# Minibinder design review: twitching motility protein PilT

The target is a bacterial protein annotated as twitching motility protein PilT, and the sequence here may be one domain of it.

Target sequence: MRYLIDTHAFLWCTINDERLSRKIIEIVENIDNEIFFSAVSGWEIAIKYQLGKLVLSAAPEIFITEQIENNQYTVLPITLLHALTTRELPLIHKDPFDRMLVAQSKIENLPILSNDSKLSEYDVDIIW

The site combines a hydrophobic helical patch, an exposed stretch of loop backbone and charged residues around the rim. A 93-residue minibinder meets it mainly through helix 4, supported by helices 1 and 3 and a loop.

Starting binder sequence: DVERNRRLVDMAMRVAANEELKQELIREIRSRGKESIAEEAAHAMLFGLENGGNPQADLLYAWDIAEDNGKDEEFVELMEELLEGILEEYEAQ

Folding the sequences together gives this model.
């Protein structure tokens, strides 16, 4: 099965946070699953780190690369089609990072691993 | 403001690293109720605080809730009030 992990779920996985459901842990740890990490989540992390809202054990480029390698995540780049598809989404959500993840989920047919209730307002599959 | 944000993260980590102070933070959050978005965001931290979560991840999660609703400044002010109060009282002893 193929899944798209959101930014908070990714961060919680790096510290094995108890907020992760057993379902999510089983999905991420199953070697038959392909977990996609979006470049948009990397951008969000870099911004929050620069703003001082996020402290990491290493610089973002080192931290993220190590987690991707350790968990064998597949990096999902942002395409022009992804970006332009955000215009088709309802204007009920301000977060551009979330809107990009939704667009990628629709275009790539990837359910999103997230506990963010606002994402469920879009016509995409949310798993938690 | 980067320095303000880092100070908030530092205070949250210091409070959460001391069990007595962490329990005081939990009590303060619960006493505020959930009447504002900032208070709802603060309540979102409780699960992690009560279950050994990472304090900066808990804070970031709550921060995003407040920001998504246009209330990030109110959330920061609330958390500064709670964390500064707890730390000042502890240090005065």
């Amino acid at each position: 099965m193929r899944y798209l992990i959101d930014t908070h779920a990714f961060l919680w996985c790096t510290i094995n946070d108890e907020r992760l459901s057993r379902k999510i842990i089983e999905i991420v740890e199953n070697i038959d699953n392909e977990i996609f990490f979006s470049a948009v989540s990397g951008w969000e992390i870099a911004i929050k780190y620069q703003l001082g809202k996020l402290v990491l054990s290493a610089a973002p480029e080192i931290f993220i690369t190590e987690q991707i390698e350790n968990n064998q995540y597949t990096v999902l780049p942002i395409t022009l089609l992804h970006a332009l598809t955000t215009r088709e989404l309802p204007l009920i959500h301000k977060d551009p990072f979330d809107r990009m993840l939704v667009a990628q989920s629709k275009i790539e047919n990837l359910p999103i691993l997230s506990n963010d209730s606002k994402l469920s307002e879009y016509d995409v599959d949310i798993i938690w | 403001d980067v320095e303000r944000n880092r100070r908030l993260v530092d205070m949250a980590m210091r409070v959460a690293a001391n069990e007595e102070l962490k329990q005081e933070l939990i009590r303060e959050i619960r006493s505020r109720g959930k009447e504002s978005i900032a208070e709802e965001a603060a309540h979102a931290m409780l699960f992690g605080l009560e279950n050994g979560g990472n304090p900066q991840a808990d804070l970031l999660y709550a921060w995003d809730i407040a920001e998504d609703n246009g209330k990030d400044e109110e959330f920061v002010e609330l958390m500064e009030e709670l964390l500064e109060g707890i730390l000042e009282e502890y240090e005065a002893q």

All structures and binding effects here are model predictions, so experiments might show something different. Every change is to the binder, and each candidate is built on and compared with the current lead.

## Helix 4 and the target's K53–V55 loop

The first candidate, L60Q, replaces a leucine lying among target H8, K48, K53 and L54. In the prediction, this variant seems to bind less strongly than the starting design. No reliable pose emerges, so the glutamine's contacts are unknown, though losing nonpolar packing is a plausible cost.

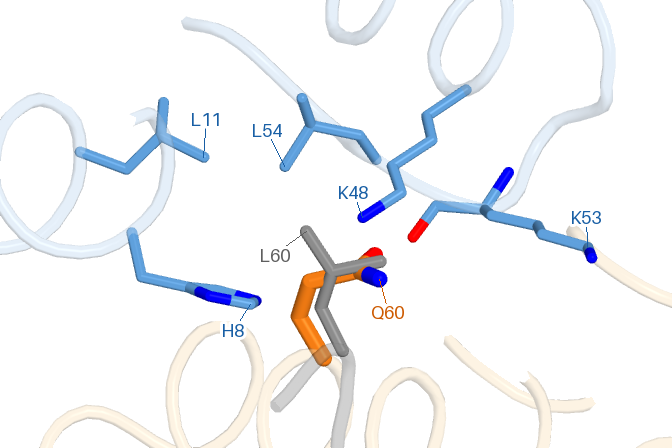
L60Q near target H8, K48, K53 and L54, with the old side chain gray, the new one orange and target residues blue. These views use one predicted model apiece and draw its polar contacts as dashes; the text goes by what most predictions agree on, which may be fewer bonds.

Q56F replaces a glutamine that touches target V55 and hydrogen-bonds to its backbone. The computed binding verdict is unfavorable. The model cannot place this variant with confidence, so any explanation is tentative, but a phenyl ring is bulky and cannot supply that hydrogen bond.

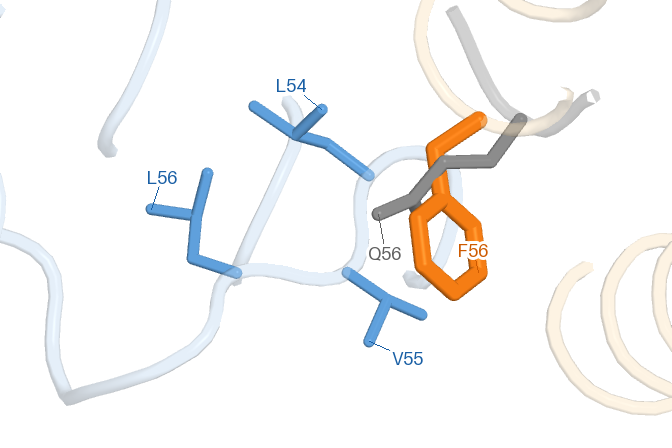
Q56F beside target L54, V55 and L56.

Q56S puts a small hydroxyl side chain in place of the same glutamine at target V55. It is a large predicted gain for binding, and the variant becomes the current lead. Serine keeps both the contact and the backbone hydrogen bond. Binder M13 now reaches target V55, while binder N54 eases away from target I15. The shorter side chain probably lets the surfaces settle together without giving up the bond.

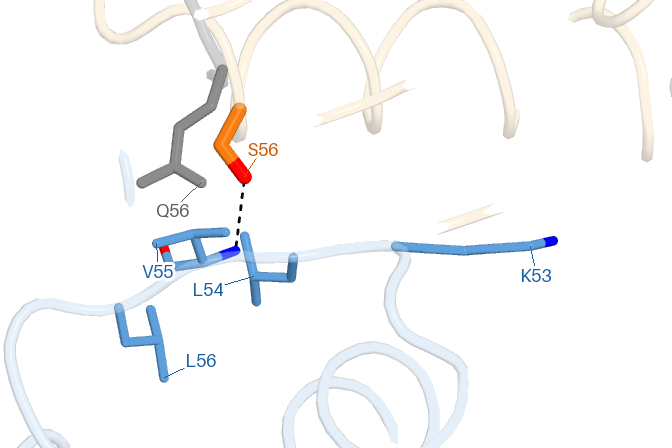
Q56S beside target K53, L54, V55 and L56.

## Helices 1 and 4 along target L51–V55

N5E changes a helix 1 asparagine that hydrogen-bonds to the backbone of target L51 and rests against target G52 and K53. This variant is expected to bind far less avidly than the current lead. Glutamate trades those contacts for a salt bridge to target K53, and among other shifts, binder E67 loses its own bridge to that lysine. Unlike an amide, a carboxylate cannot donate a hydrogen bond, so the change appears to sacrifice a backbone anchor merely to relocate a charge pair.

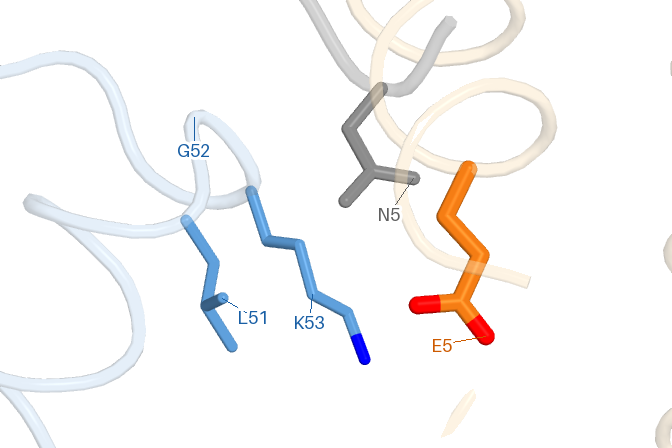
N5E near target L51, G52 and K53.

S56M replaces the helix 4 serine bonded to the backbone of target V55. The modelled variant seems to bind less strongly than the current lead. Methionine touches target L54 and V55 but makes no hydrogen bond, and binder M13 and L60 lose contact with target V55 and L54, respectively. Nonpolar bulk here probably disrupts more than it adds.

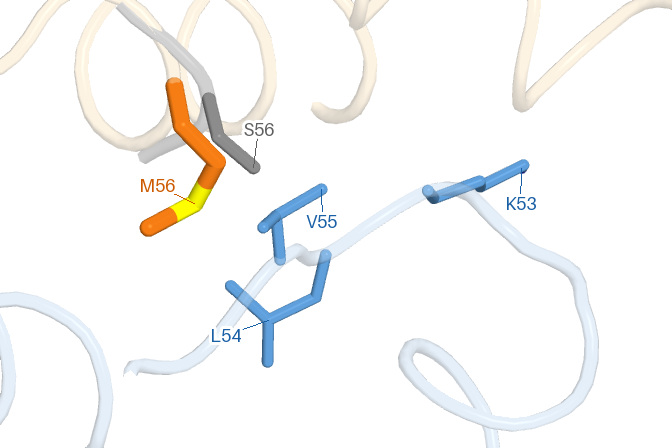
S56M beside target K53, L54 and V55.

## The charged rim and helix 1

D68K reverses the charge of a helix 4 aspartate that touches target K118, near an acidic cluster. The predicted verdict is neutral, and the lead stands. Lysine forms salt bridges with target D95, D98 and D116. These may only repay the cost of removing water from the charges and restraining a flexible side chain.

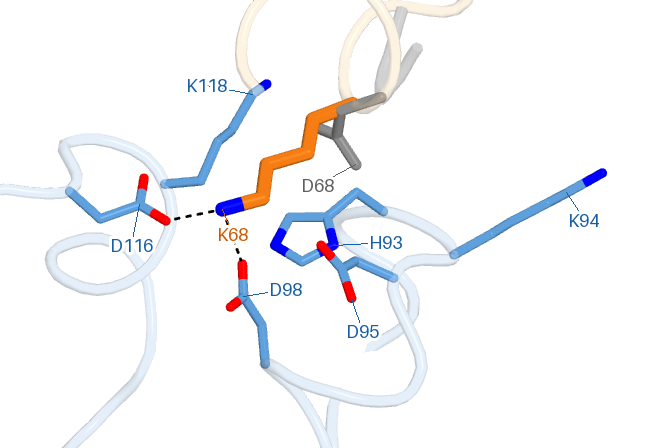
D68K among target D95, D98, D116 and K118.

D58E lengthens an aspartate that pairs with target R19 and sits close to the like-charged target D17. It is a computed loss for binding. Glutamate keeps both relationships, while binder A44 and Y61 gain contacts with target R19 and binder M13 leaves target V55. The extra length may shift the binder's seating, but the contacts give no clear explanation.

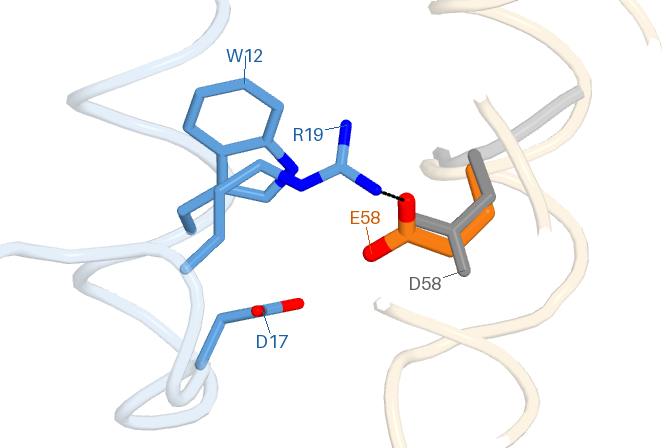
D58E near target W12, D17 and R19.

R6N shortens a helix 1 arginine lying against target G52. The variant is predicted to bind less avidly than the current lead. Asparagine only grazes the glycine, suggesting that a long side chain is needed to cover this piece of backbone.

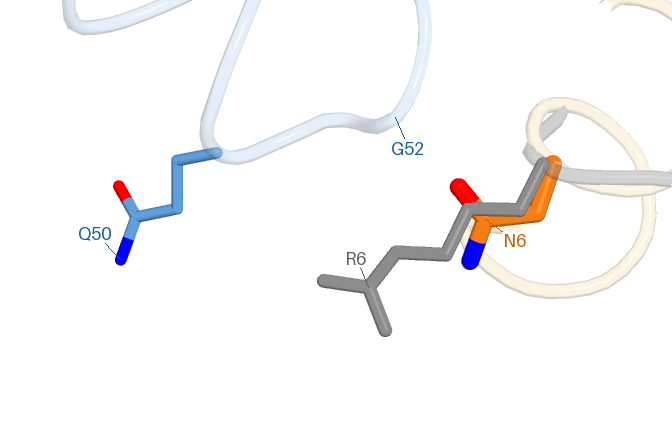
R6N near target Q50 and G52.

## Around target H8, K48 and K53

D64Y replaces an aspartate that hydrogen-bonds to target H8 and forms a salt bridge with target K48, despite the nearby target E44. In the model, this variant seems to bind far less strongly than the current lead. Tyrosine instead hydrogen-bonds to target H93, D98 and D116. These new bonds apparently cannot replace a compact acid held between histidine and lysine.

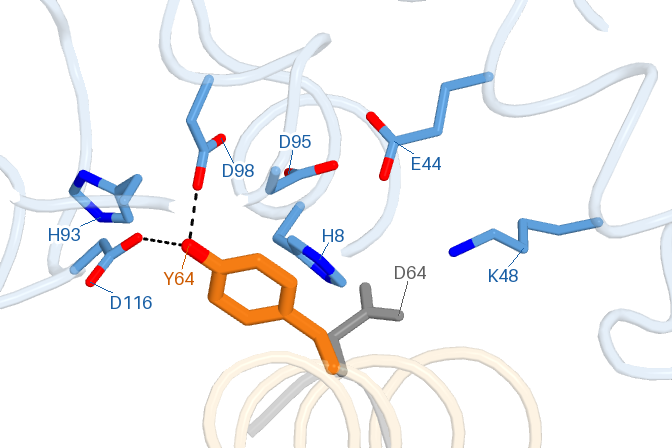
D64Y among target H8, K48, H93, D98 and D116.

L60H alters the leucine nestled among target H8, K48, K53 and L54. The modelled verdict is unfavorable. Histidine keeps these neighbors except for target K53. Together with the glutamine result, this suggests a preference for a nonpolar side chain, which suits target L54 and the hydrocarbon stems of the lysines.

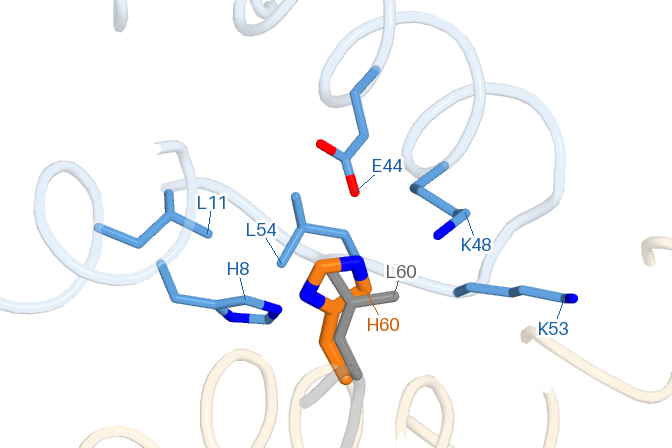
L60H among target H8, K48, K53 and L54.

E67I replaces the glutamate paired with target K53. It is a predicted loss for binding. Isoleucine hardly reaches the lysine, so the salt bridge probably disappears with little packing in return.

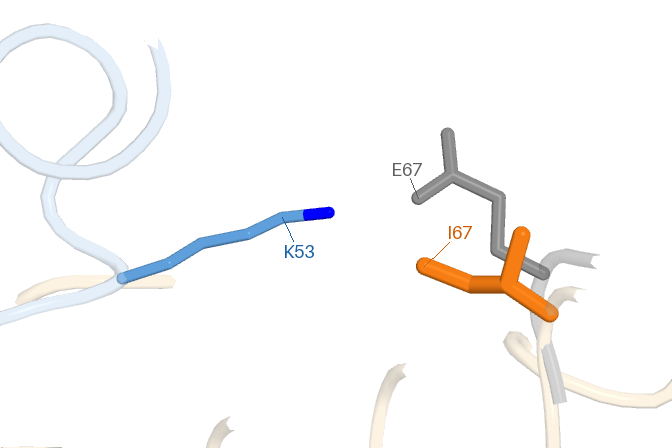
E67I beside target K53.

## Helix 1's tip and the loop before helix 4

V2P changes a valine in contact with target L51. The variant is expected to bind about as well as the current lead and is not carried forward. Proline keeps the contact, binder R6 gains a hydrogen bond to the backbone of target Q50, and binder V9 reaches target V55, all without evident benefit. Proline is often tolerated in a helix's first turn, which may explain why it does no harm.

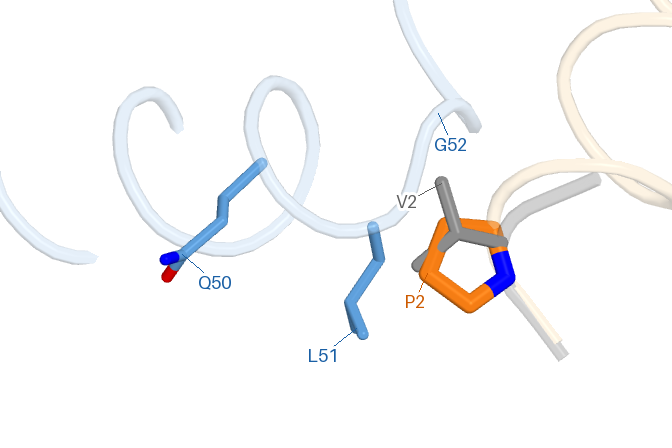
V2P near target Q50, L51 and G52.

N54Y replaces a loop asparagine that only brushes target I15. In the prediction, this variant seems to bind more strongly than the current lead, and it takes over with Q56S+N54Y. Tyrosine lies against target L11 and I15 and hydrogen-bonds to the backbone of target V55. Binder S56, A57 and D58 also gain contacts with target L54, L11 and W12, respectively. The ring likely covers hydrophobic surface that asparagine leaves open.

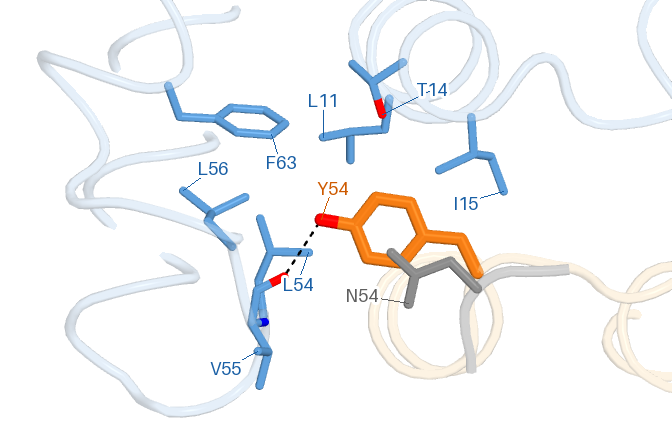
N54Y near target L11, I15, L54 and V55.

## The rim and the V55 backbone

D68K returns on this lead, where the aspartate has a salt bridge to target K118 and a hydrogen bond to the backbone of target K94. The computed verdict is neutral, and aspartate stays. Lysine again pairs with target D95, D98 and D116, apparently exchanging one set of polar contacts for another of similar worth.

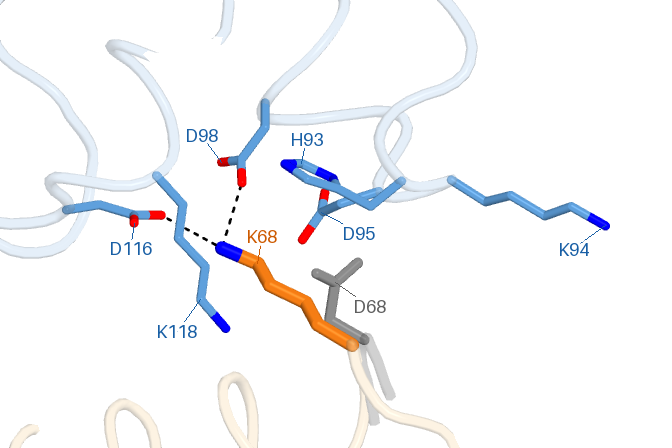
D68K among target K94, D95, D98, D116 and K118.

F47Q replaces a helix 3 phenylalanine resting on target E18 and R19. It is predicted to be binding-neutral and is not kept. Glutamine retains only the arginine contact, which suggests that the ring contributes little at this charged edge.

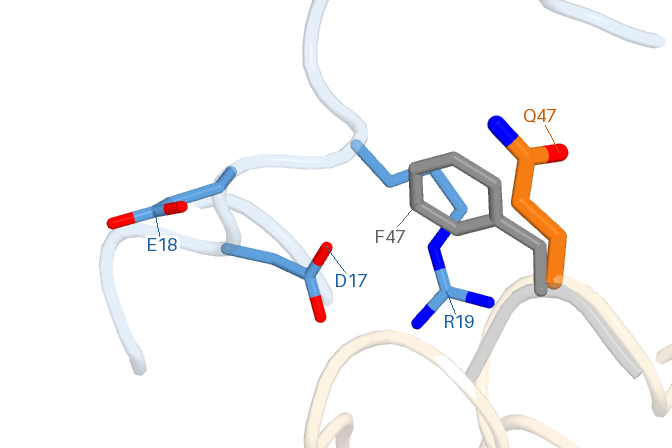
F47Q beside target D17, E18 and R19.

S56T adds a methyl group to the serine that now touches target L54 and V55 and bonds to the latter's backbone. The variant is expected to bind less avidly than the current lead. Threonine keeps the hydrogen bond but loses the target L54 contact, and binder D68 loses its bridge to target K118. Since every larger residue tried here fares worse than serine, space is probably tight.

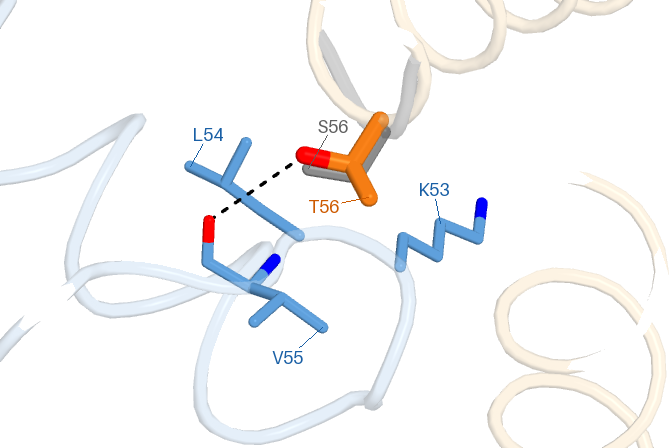
S56T beside target K53, L54 and V55.

## The target's L11–R19 segment

F47D puts an acid in place of the ring lying over target E18 and R19. The modelled variant seems to bind about as strongly as the current lead, so phenylalanine stays. Aspartate forms a salt bridge with target R19, but exposure to water and the neighboring target acids may cancel the benefit.

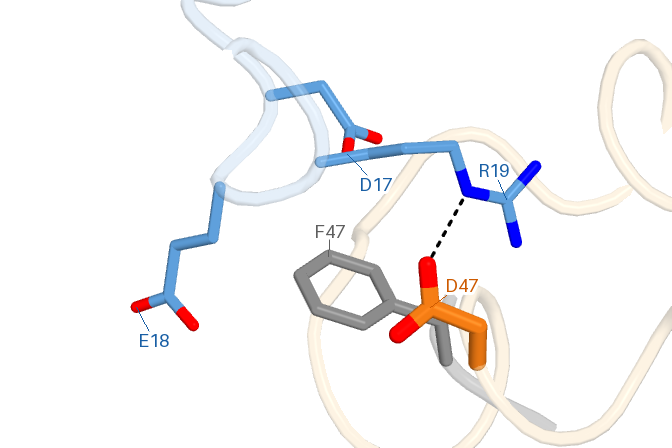
F47D beside target D17, E18 and R19.

D58L replaces the aspartate that now hydrogen-bonds to target W12 as well as pairing with target R19. The predicted verdict is unfavorable. Leucine touches the tryptophan but makes neither polar interaction, and binder F47 slides from target E18 and R19 to L20. Those losses seem to outweigh any relief of repulsion from target D17.

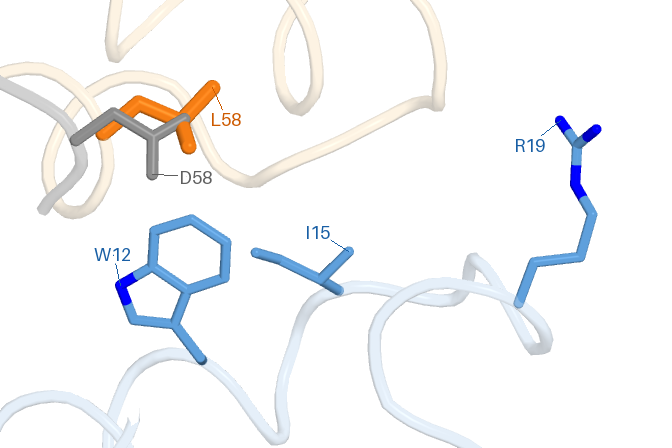
D58L near target W12, I15 and R19.

A57I enlarges a helix 4 alanine that touches target L11. It is a computed gain for binding and joins the lead. Isoleucine spans target L11 and I15, and binder Y61 reaches target R19. In exchange, binder Y54 gives up its target L11 contact and its backbone hydrogen bond, and binder M13 leaves target V55. Better filling of the hydrophobic patch probably more than compensates.

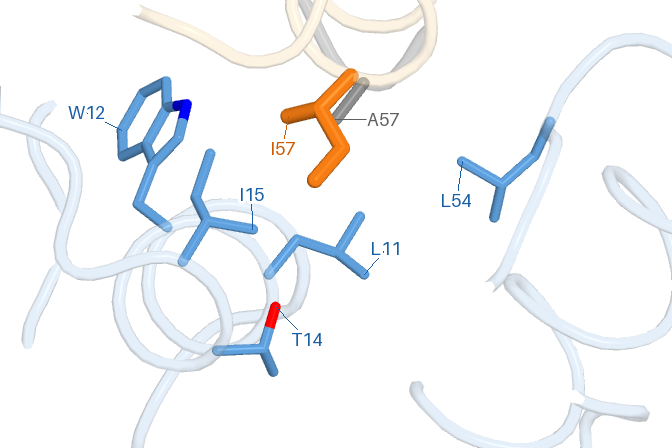
A57I near target L11, W12, I15 and L54.

## The whole interface

The best design overall is Q56S+N54Y+A57I, which is predicted to bind far more strongly than the start.

Final binder sequence: DVERNRRLVDMAMRVAANEELKQELIREIRSRGKESIAEEAAHAMLFGLENGGYPSIDLLYAWDIAEDNGKDEEFVELMEELLEGILEEYEAQ

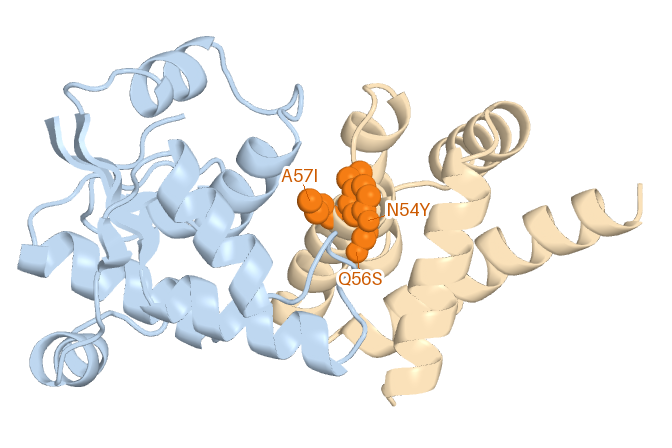
The final complex, with the target pale blue, the binder pale orange and the Q56S+N54Y+A57I side chains as orange spheres.

The predictions favor a binder that covers target L11 and I15 with substantial nonpolar surface, here from binder Y54 and I57. They also favor hydrogen bonds to the target's loop backbone, from binder N5 to target L51 and from a small binder S56 to target V55. Along binder helix 4, they prefer leucine at 60, aspartate at 64 for target H8 and K48, and glutamate at 67 for target K53. Binder R6 is preferred to the shorter asparagine. Binder D58 outperforms glutamate and leucine, although its bonds to target W12 and R19 are absent from the final model, leaving its role uncertain. Binder Y61 and W63 also line the interface but are untested.

Binder positions 2, 47 and 68 tolerate the changes tried, and new salt bridges at the rim bring no predicted gain. The predictions argue against anything larger than serine at 56, polar residues at 60, and giving up the polar contacts of binder N5, D64 or E67, even when the replacement finds new partners.